The target was an Lrp/AsnC family transcriptional regulator, the leucine-responsive regulatory protein from Cohaesibacter.

Target sequence: MMDETDRRLLALLQKDGRRASADLAKVIGLSVSATNDRVRKLIDSGAVRSIEAIVEPSTVGFGVTAFIYVDLDYGCSEEEFVSEVTAIDKVLEVHHVTGTHSYLLKVRERTNQELNAFMATQLKRLPGVKRTETLISLETLKETLSLPF

Starting minibinder, 93 residues: GKEKEIIEKYRAERKEQVDYFRKGAKNDLKDLRLMREEVIEALKKGDKKQARENAKNFKKKAKQFKNAIVYFKNNLKYIREEFKKEMEEARKQ

This is the structural model for those sequences.
Amino acid sequence: MMDETDRRLLALLQKDGRRASADLAKVIGLSVSATNDRVRKLIDSGAVRSIEAIVEPSTVGFGVTAFIYVDLDYGCSEEEFVSEVTAIDKVLEVHHVTGTHSYLLKVRERTNQELNAFMATQLKRLPGVKRTETLISLETLKETLSLPF
Amino acid sequence: GKEKEIIEKYRAERKEQVDYFRKGAKNDLKDLRLMREEVIEALKKGDKKQARENAKNFKKKAKQFKNAIVYFKNNLKYIREEFKKEMEEARKQ
């Protein structure tokens, strides 16, 4: 259960994850020690998921973003599929979705040729994969992990 | 003087952050060691489902510990930067 102070800390850290406890303490009106305790608990509980820089994909040569629907065979082990697909670094998101497909993946690759190779040599070889449907993102108009709370 | 007070403040703040981090880190490293052994034991028994679940828990804890390290480094960086600003201001006077 999260109190109002923890909500304020999460909001501040979401805007700038580099803020120190001494700085945060001034804003929320607590001691540095109490702020340390709260932020550490938010980290340990997983409420702060990560503190990482976000890299612009084109800067590092990733020019293709794709969303891939995946259908699995009814008799397959979904646990094995999930375990293996989540281990692939180029697969950035894995969602178990409703509708006509089982899973939706977000993948980033360098080129369309490399995306085709990934699908043929890695994705379609995963346990249980019956069919895939690939949507190439023509342009990313908005992408954020920031939550409005 | 003023500079000595600033140096002593910096050392105390840094020590507090280091001591706080070390206390939590000791427990985290112990937990990670035990969780790693749980993965190994499940593998020795051939229990693939349990081994996968144990590995997932280990990775989650390791990520949480990595996040704590990043936060600790940010706290130290802030303290160092404030120390530099205070020393520069004091030397101008």

All structures and effects on binding described here came from computation, with nothing measured experimentally.

## Step 1: Y71D

Y71, on the binder's second helix, lay against target S21, V39 and I43 and hydrogen-bonded to both the side chain and backbone of S21. Replacing it with aspartate was predicted to be deleterious, so the starting design remained the parent sequence. The variant could not be placed reliably on the target. A short, charged side chain was probably a poor substitute for a ring covering the hydrophobic V39 and I43.

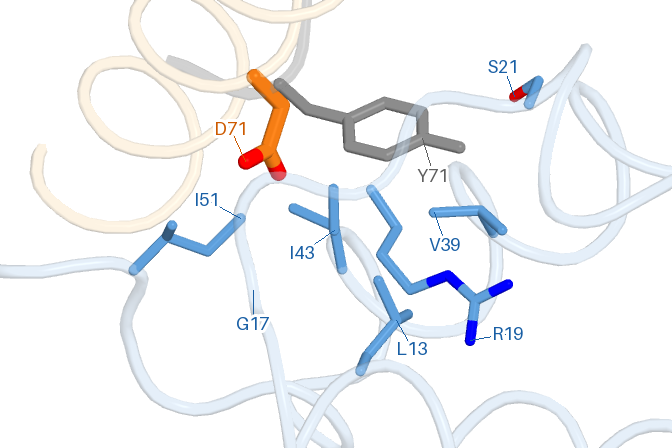
Y71D overlaid on the parent's pose, with the old side chain in gray, the new one in orange and target residues, including S21, V39 and I43, in blue. In every panel, a dashed line is a polar contact in that particular model; the discussion ignores those that don't recur across predictions.

## Step 2: Y20F

On the first helix, binder Y20 rested on target N36 and D37 and hydrogen-bonded to D37. Removing its hydroxyl with Y20F was predicted to be beneficial, and the edit entered the parent sequence. The phenylalanine gave up the hydrogen bond, kept both neighbors and also reached target R40. The ring seems to have been the useful part, while the hydroxyl may not have repaid the cost of shedding its water.

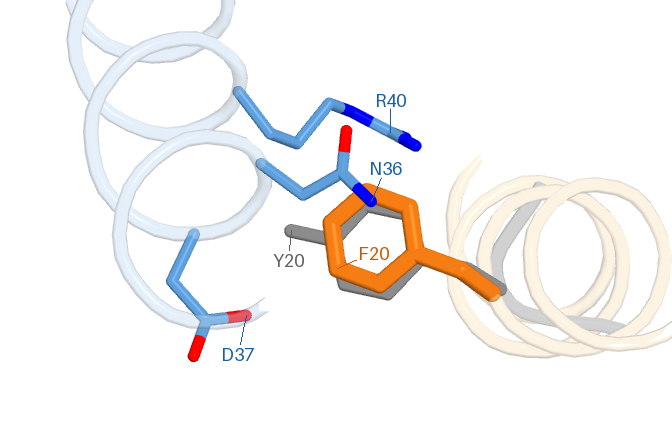
Y20F beside target N36, D37 and R40.

## Step 3: Y71F/Y78W

Two tyrosines on the binder's second helix changed together. Y71 touched target S21, V39 and I43, with hydrogen bonds to S21, while Y78 lay over target A20, A22 and D23 and hydrogen-bonded to K26. The pair was predicted to be beneficial, and both edits were carried forward.

F71 kept the same neighbors without the hydrogen bonds, and binder N75 gained one to target S21. W78 settled on A20 and A22, letting go of D23 and K26. Both sites may prefer a more hydrophobic ring, although the gain could not be assigned to either edit alone.

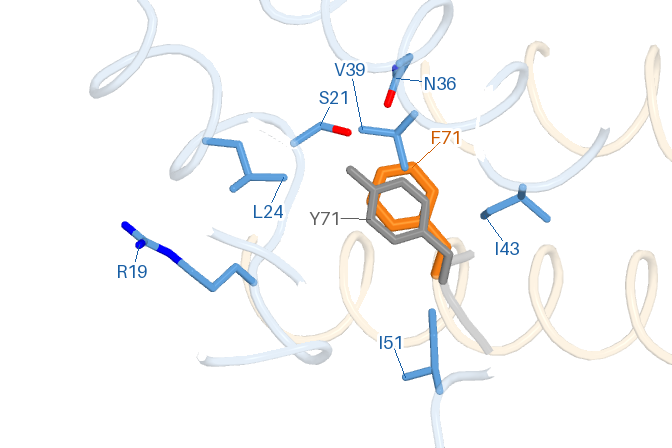
Y71F among target residues including S21, L24, V39 and I43.

## Step 4: E8K

E8K reversed the charge of a first-helix binder residue that had no persistent contact with the target. The edit was predicted to be neutral and was not kept. The lysine found no lasting partner either, as might be expected away from the interface. Elsewhere, binder K49 formed a salt bridge with target E79, with no evident benefit.

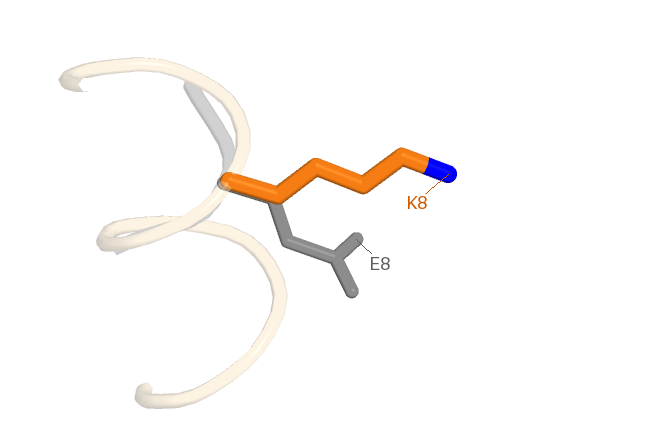
E8K, with no target residue near enough to be drawn.

## Step 5: G24Q/Q64Y

Binder G24, on the first helix, only grazed target R40, while Q64, on the second, leaned on target D44 and hydrogen-bonded to its backbone. Together, glutamine at 24 and tyrosine at 64 were predicted to be neutral, leaving the parent sequence unchanged.

Q24 lay along R40, and Y64 touched target D44 and G46 without the backbone bond. Binder N75 also lost a hydrogen bond to target S21. The added surface may have offset the lost bonds, or one edit may have masked the other.

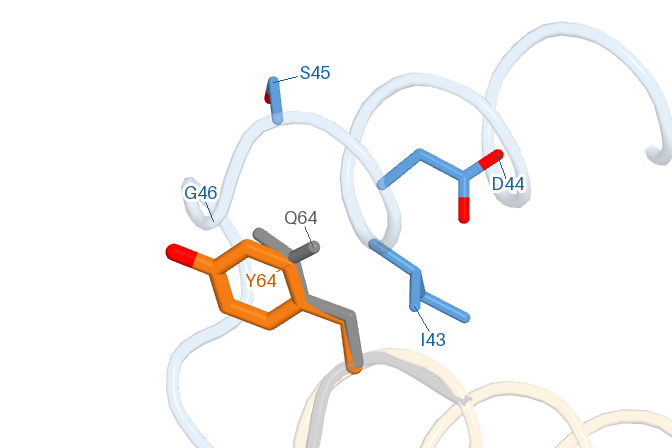
Q64Y next to target I43, D44, S45 and G46.

## Step 6: D28E/V70A

This step lengthened an acidic side chain on the binder's first helix and trimmed a hydrophobic one on the second. D28 formed a salt bridge with target R40, close to the like charge of target D44, and V70 rested on target I51. The combination was predicted to be strongly deleterious and was dropped.

No dependable bound arrangement emerged. Glutamate might have fitted badly between R40 and D44, or alanine might have left I51 uncovered, but the two effects could not be separated.

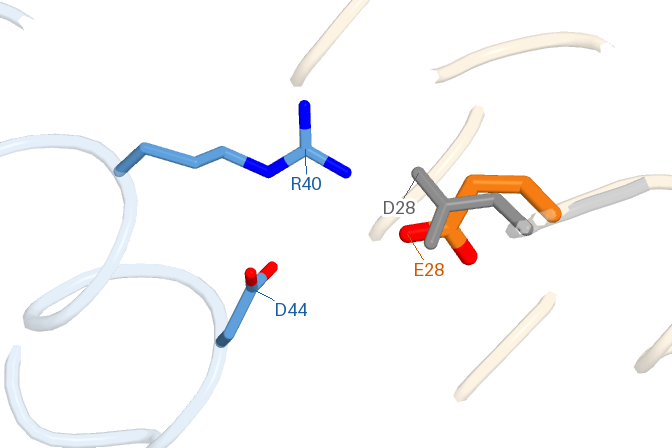
D28E overlaid on the parent's pose, near target R40 and D44.

## Step 7: K63Q

K63, on the binder's second helix, sat against target S50. A glutamine here was predicted to be beneficial and became part of the parent sequence.

Q63 itself only brushed target R49, S50 and E52. A turn away, however, binder N67 gained contact with target I43 and a hydrogen bond to the backbone of V48, and the backbone of binder G24 bonded to target R40. Removing a positive charge near target R49 may have let the helices seat more closely.

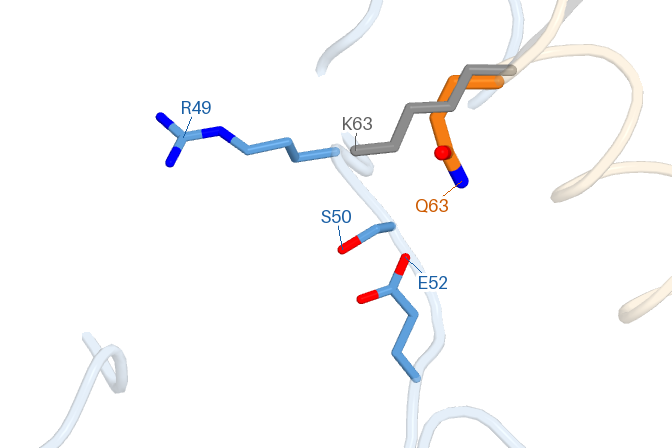
K63Q alongside target R49, S50 and E52.

## Step 8: Q17H

Binder Q17, on the first helix, hydrogen-bonded to target N36. The change to histidine was predicted to be deleterious, and glutamine stayed. H17 still bonded to N36, and binder N75 gained a bond to the same residue, so the contacts did not explain the loss.

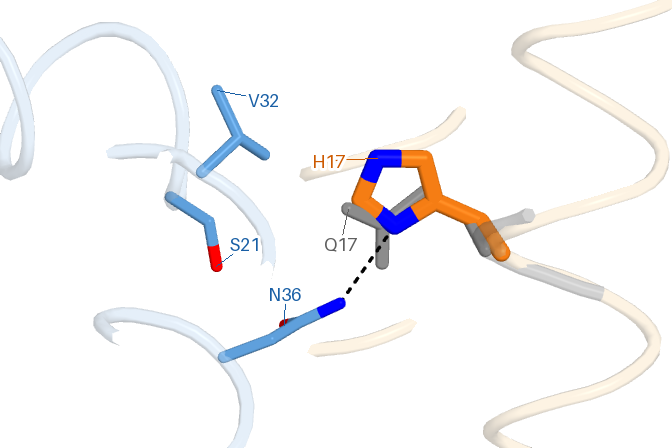
Q17H near target S21, V32 and N36.

## Step 9: N74D

N74D put a negative charge on the binder's second helix, where the asparagine touched target R18 and hydrogen-bonded to the backbone of G17. It was predicted to be deleterious and was not retained.

D74 formed a salt bridge with R18 but lost the backbone bond. Nearby, binder Q63 settled against target S50 as binder N67 left it, and binder V70 reached R18. Aspartate lacks the amide's hydrogen-bond donor, and the new ion pair may not have covered the cost of partly burying a charge.

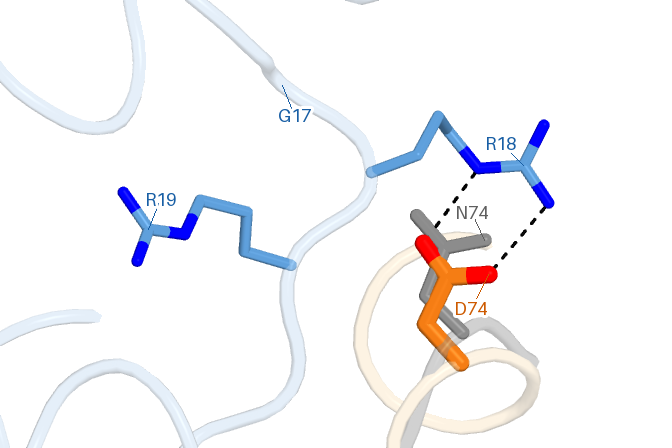
N74D facing target G17, R18 and R19.

## Step 10: A68M

The small A68, on the binder's second helix, touched target R40. Extending it to methionine was predicted to be beneficial, and the parent sequence took up the edit.

M68 reached target I43 as well as R40, plausibly filling space between the isoleucine and the arginine's aliphatic stem. Its surroundings shifted too. Binder Q17 bonded to target S21 and binder Q64 met I43, while binder K61 came near the like charge of R40. In exchange, binder F20 left target D37, binder F71 left I43, and binder N74 lost its bond to the target's G17 backbone.

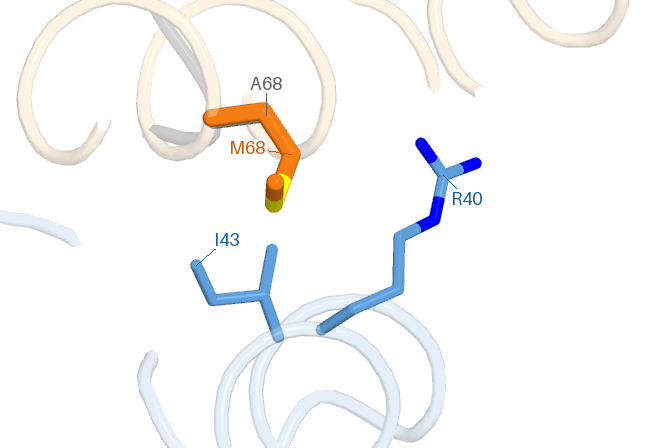
A68M with target R40 and I43.

## Step 11: M68R

Binder M68, lying against target R40 and I43, was next exchanged for arginine. The effect was predicted to be strongly deleterious, so methionine remained. R68 still touched I43 but brought its positive charge close to R40, and that repulsion was the likely problem. Among other shifts, binder Q17 lost its bond to target S21, and a new salt bridge from binder K66 to target E52 did not rescue the variant.

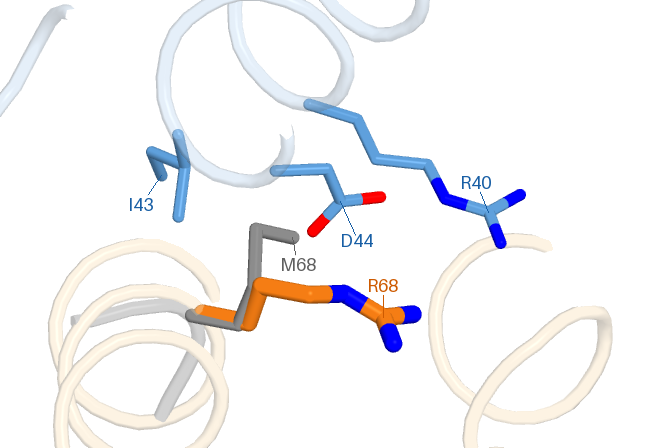
M68R beside target R40, I43 and D44.

## Step 12: F20Y/G24Q

Both edits fell on the binder's first helix, where F20 rested on target N36 and G24 made only glancing contact with target R40. The pair was predicted to be strongly deleterious, and neither was kept.

Y20 stayed on N36 and hydrogen-bonded to its backbone and to target D37, while Q24 lay against R40 and bonded to it. Binder Q17 lost its bond to target S21. The new polar contacts may have cost more in desolvation than they returned. Tyrosine had already fared worse than phenylalanine in step 2, but its share of this loss was not isolated.

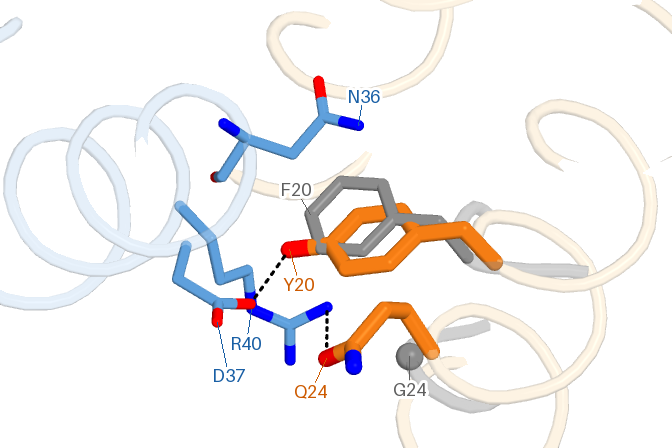
F20Y/G24Q across from target N36, D37 and R40.

## Step 13: G24Q/W78F

Here G24Q was paired with a smaller ring on the second helix. In the parent sequence, binder G24 skimmed target R40 and binder W78 covered target A20 and A22. This combination was predicted to be strongly deleterious and was discarded.

Q24 again touched and hydrogen-bonded to R40, F78 contacted target A20, A22 and D23, and binder N74 regained its bond to the target's G17 backbone. Phenylalanine may have covered the alanines less well than tryptophan. Alternatively, Q24 may have crowded R40 once M68 was present, which would fit both the neutral step 5 and the loss in step 12. G24Q was never tried alone, so this remained an inference.

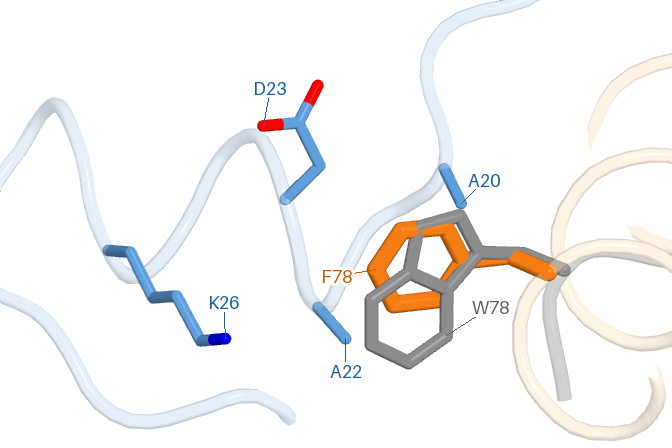
W78F over target A20, A22, D23 and K26.

## Step 14: F71L

By now, F71 on the binder's second helix contacted target S21 and V39. Leucine in its place was predicted to be deleterious, and the ring was retained. L71 held on to V39 but no longer reached S21, and binder Q17 also lost its bond to that serine. New hydrogen bonds from binder N74 to the target's R18 backbone and from binder N75 to target N36 did not make up the difference. The site appeared to need an aromatic ring's size and shape as well as its hydrophobicity.

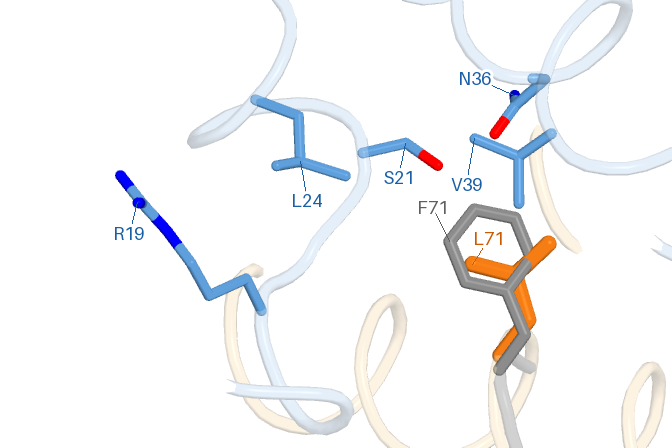
F71L among target R19, S21, L24, N36 and V39.

## Step 15: F20V

F20V replaced the binder's first-helix ring, which lay on target N36, with a short, branched side chain. Predicted to be strongly deleterious, it was not adopted. V20 touched target R40 instead of N36. The salt bridge from binder D28 to R40 disappeared, as did the bond from binder Q17 to target S21, although the second helix gained some contacts. Valine was probably too small to hold this part of the binder in position, and it is also less favorable in a helix.

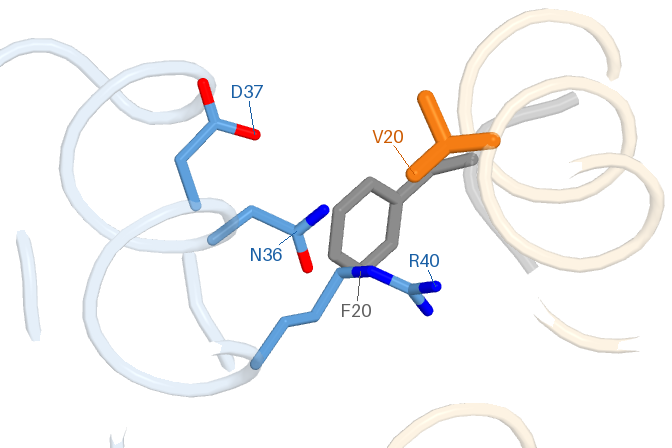
F20V near target N36, D37 and R40.

## Step 16: N74K

Binder N74, on the second helix and still against target R18, was changed to lysine. The edit was predicted to be strongly deleterious, and the parent sequence stood. K74 touched target G17 and R18, while binder Q17 lost its bond to target S21. A longer, positive side chain beside an arginine was plausibly unwelcome. Since aspartate had also lost ground, the position seemed to prefer a compact, neutral polar group.

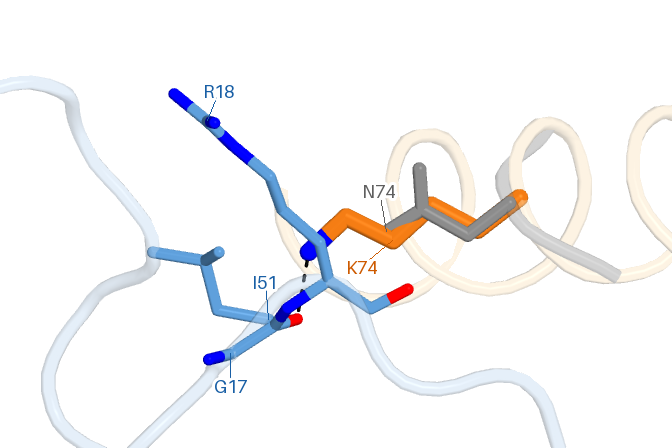
N74K with target G17, R18 and I51.

## Step 17: F20R

F20R exchanged the binder's ring on target N36 for a long, positively charged side chain. It was predicted to be strongly deleterious, and phenylalanine was kept. R20 left N36 to hydrogen-bond with target S33 and form a salt bridge with target D37, while binder Q17 switched from target S21 to N36. As with tyrosine, polar links to this helix apparently offered less than a plain ring lying against it.

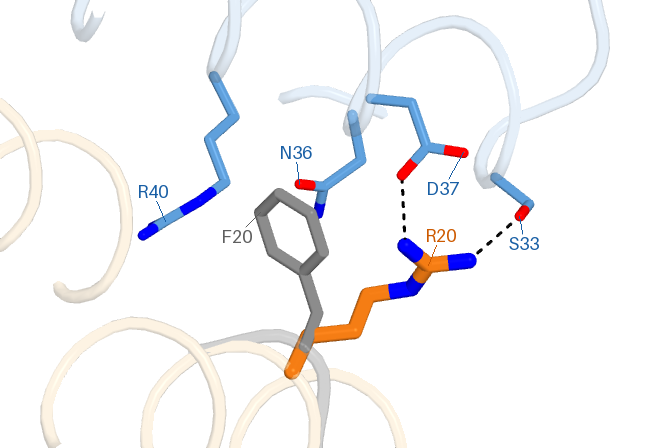
F20R facing target S33, N36, D37 and R40.

## The best design and what the target wants

The best design was the parent sequence established in step 10, carrying Y20F/K63Q/A68M/Y71F/Y78W. Together these edits were predicted to be strongly beneficial relative to the start, and the interface was modelled with confidence.

Final sequence: GKEKEIIEKYRAERKEQVDFFRKGAKNDLKDLRLMREEVIEALKKGDKKQARENAKNFKKKAQQFKNMIVFFKNNLKWIREEFKKEMEEARKQ

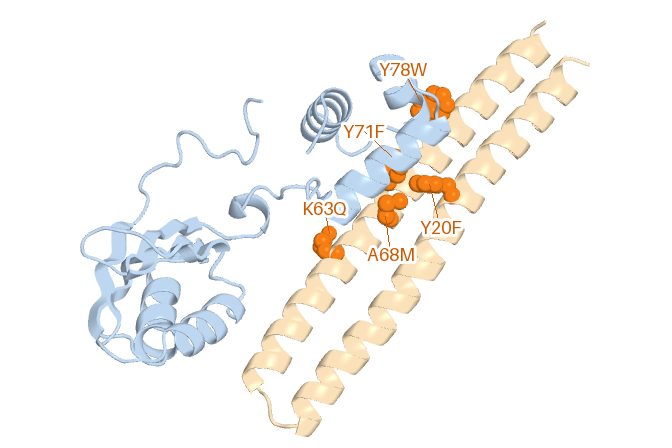
The whole final complex, with the target in pale blue, the binder in pale orange and the side chains that differ from the start as orange spheres.

The predictions favored an interface carried by large hydrophobic binder side chains: phenylalanine at 20 on target N36, methionine at 68 against R40 and I43, and phenylalanine at 71 against S21 and V39. Tryptophan at 78 over target A20 and A22 and valine at 70 on target I51 completed this surface, though neither position was edited alone.

Around these, the predictions preferred neutral amides at binder positions 17, 63 and 74. Binder Q64, N67 and N75 hydrogen-bonded to the target's backbone, binder D28 paired with target R40, and binder K49 and R52 paired with target E79, but the individual worth of those contacts was not established.

The changes to avoid, by these predictions, were a positive charge at binder position 68, either charge at 74, histidine at 17, loss of the ring at 20 or 71, and a hydroxyl on the ring at 20. Glycine was the safer choice at 24, since no variant with glutamine there improved on its parent. A new salt bridge or hydrogen bond was not enough to signal better predicted binding, particularly when it replaced a well-fitting nonpolar contact.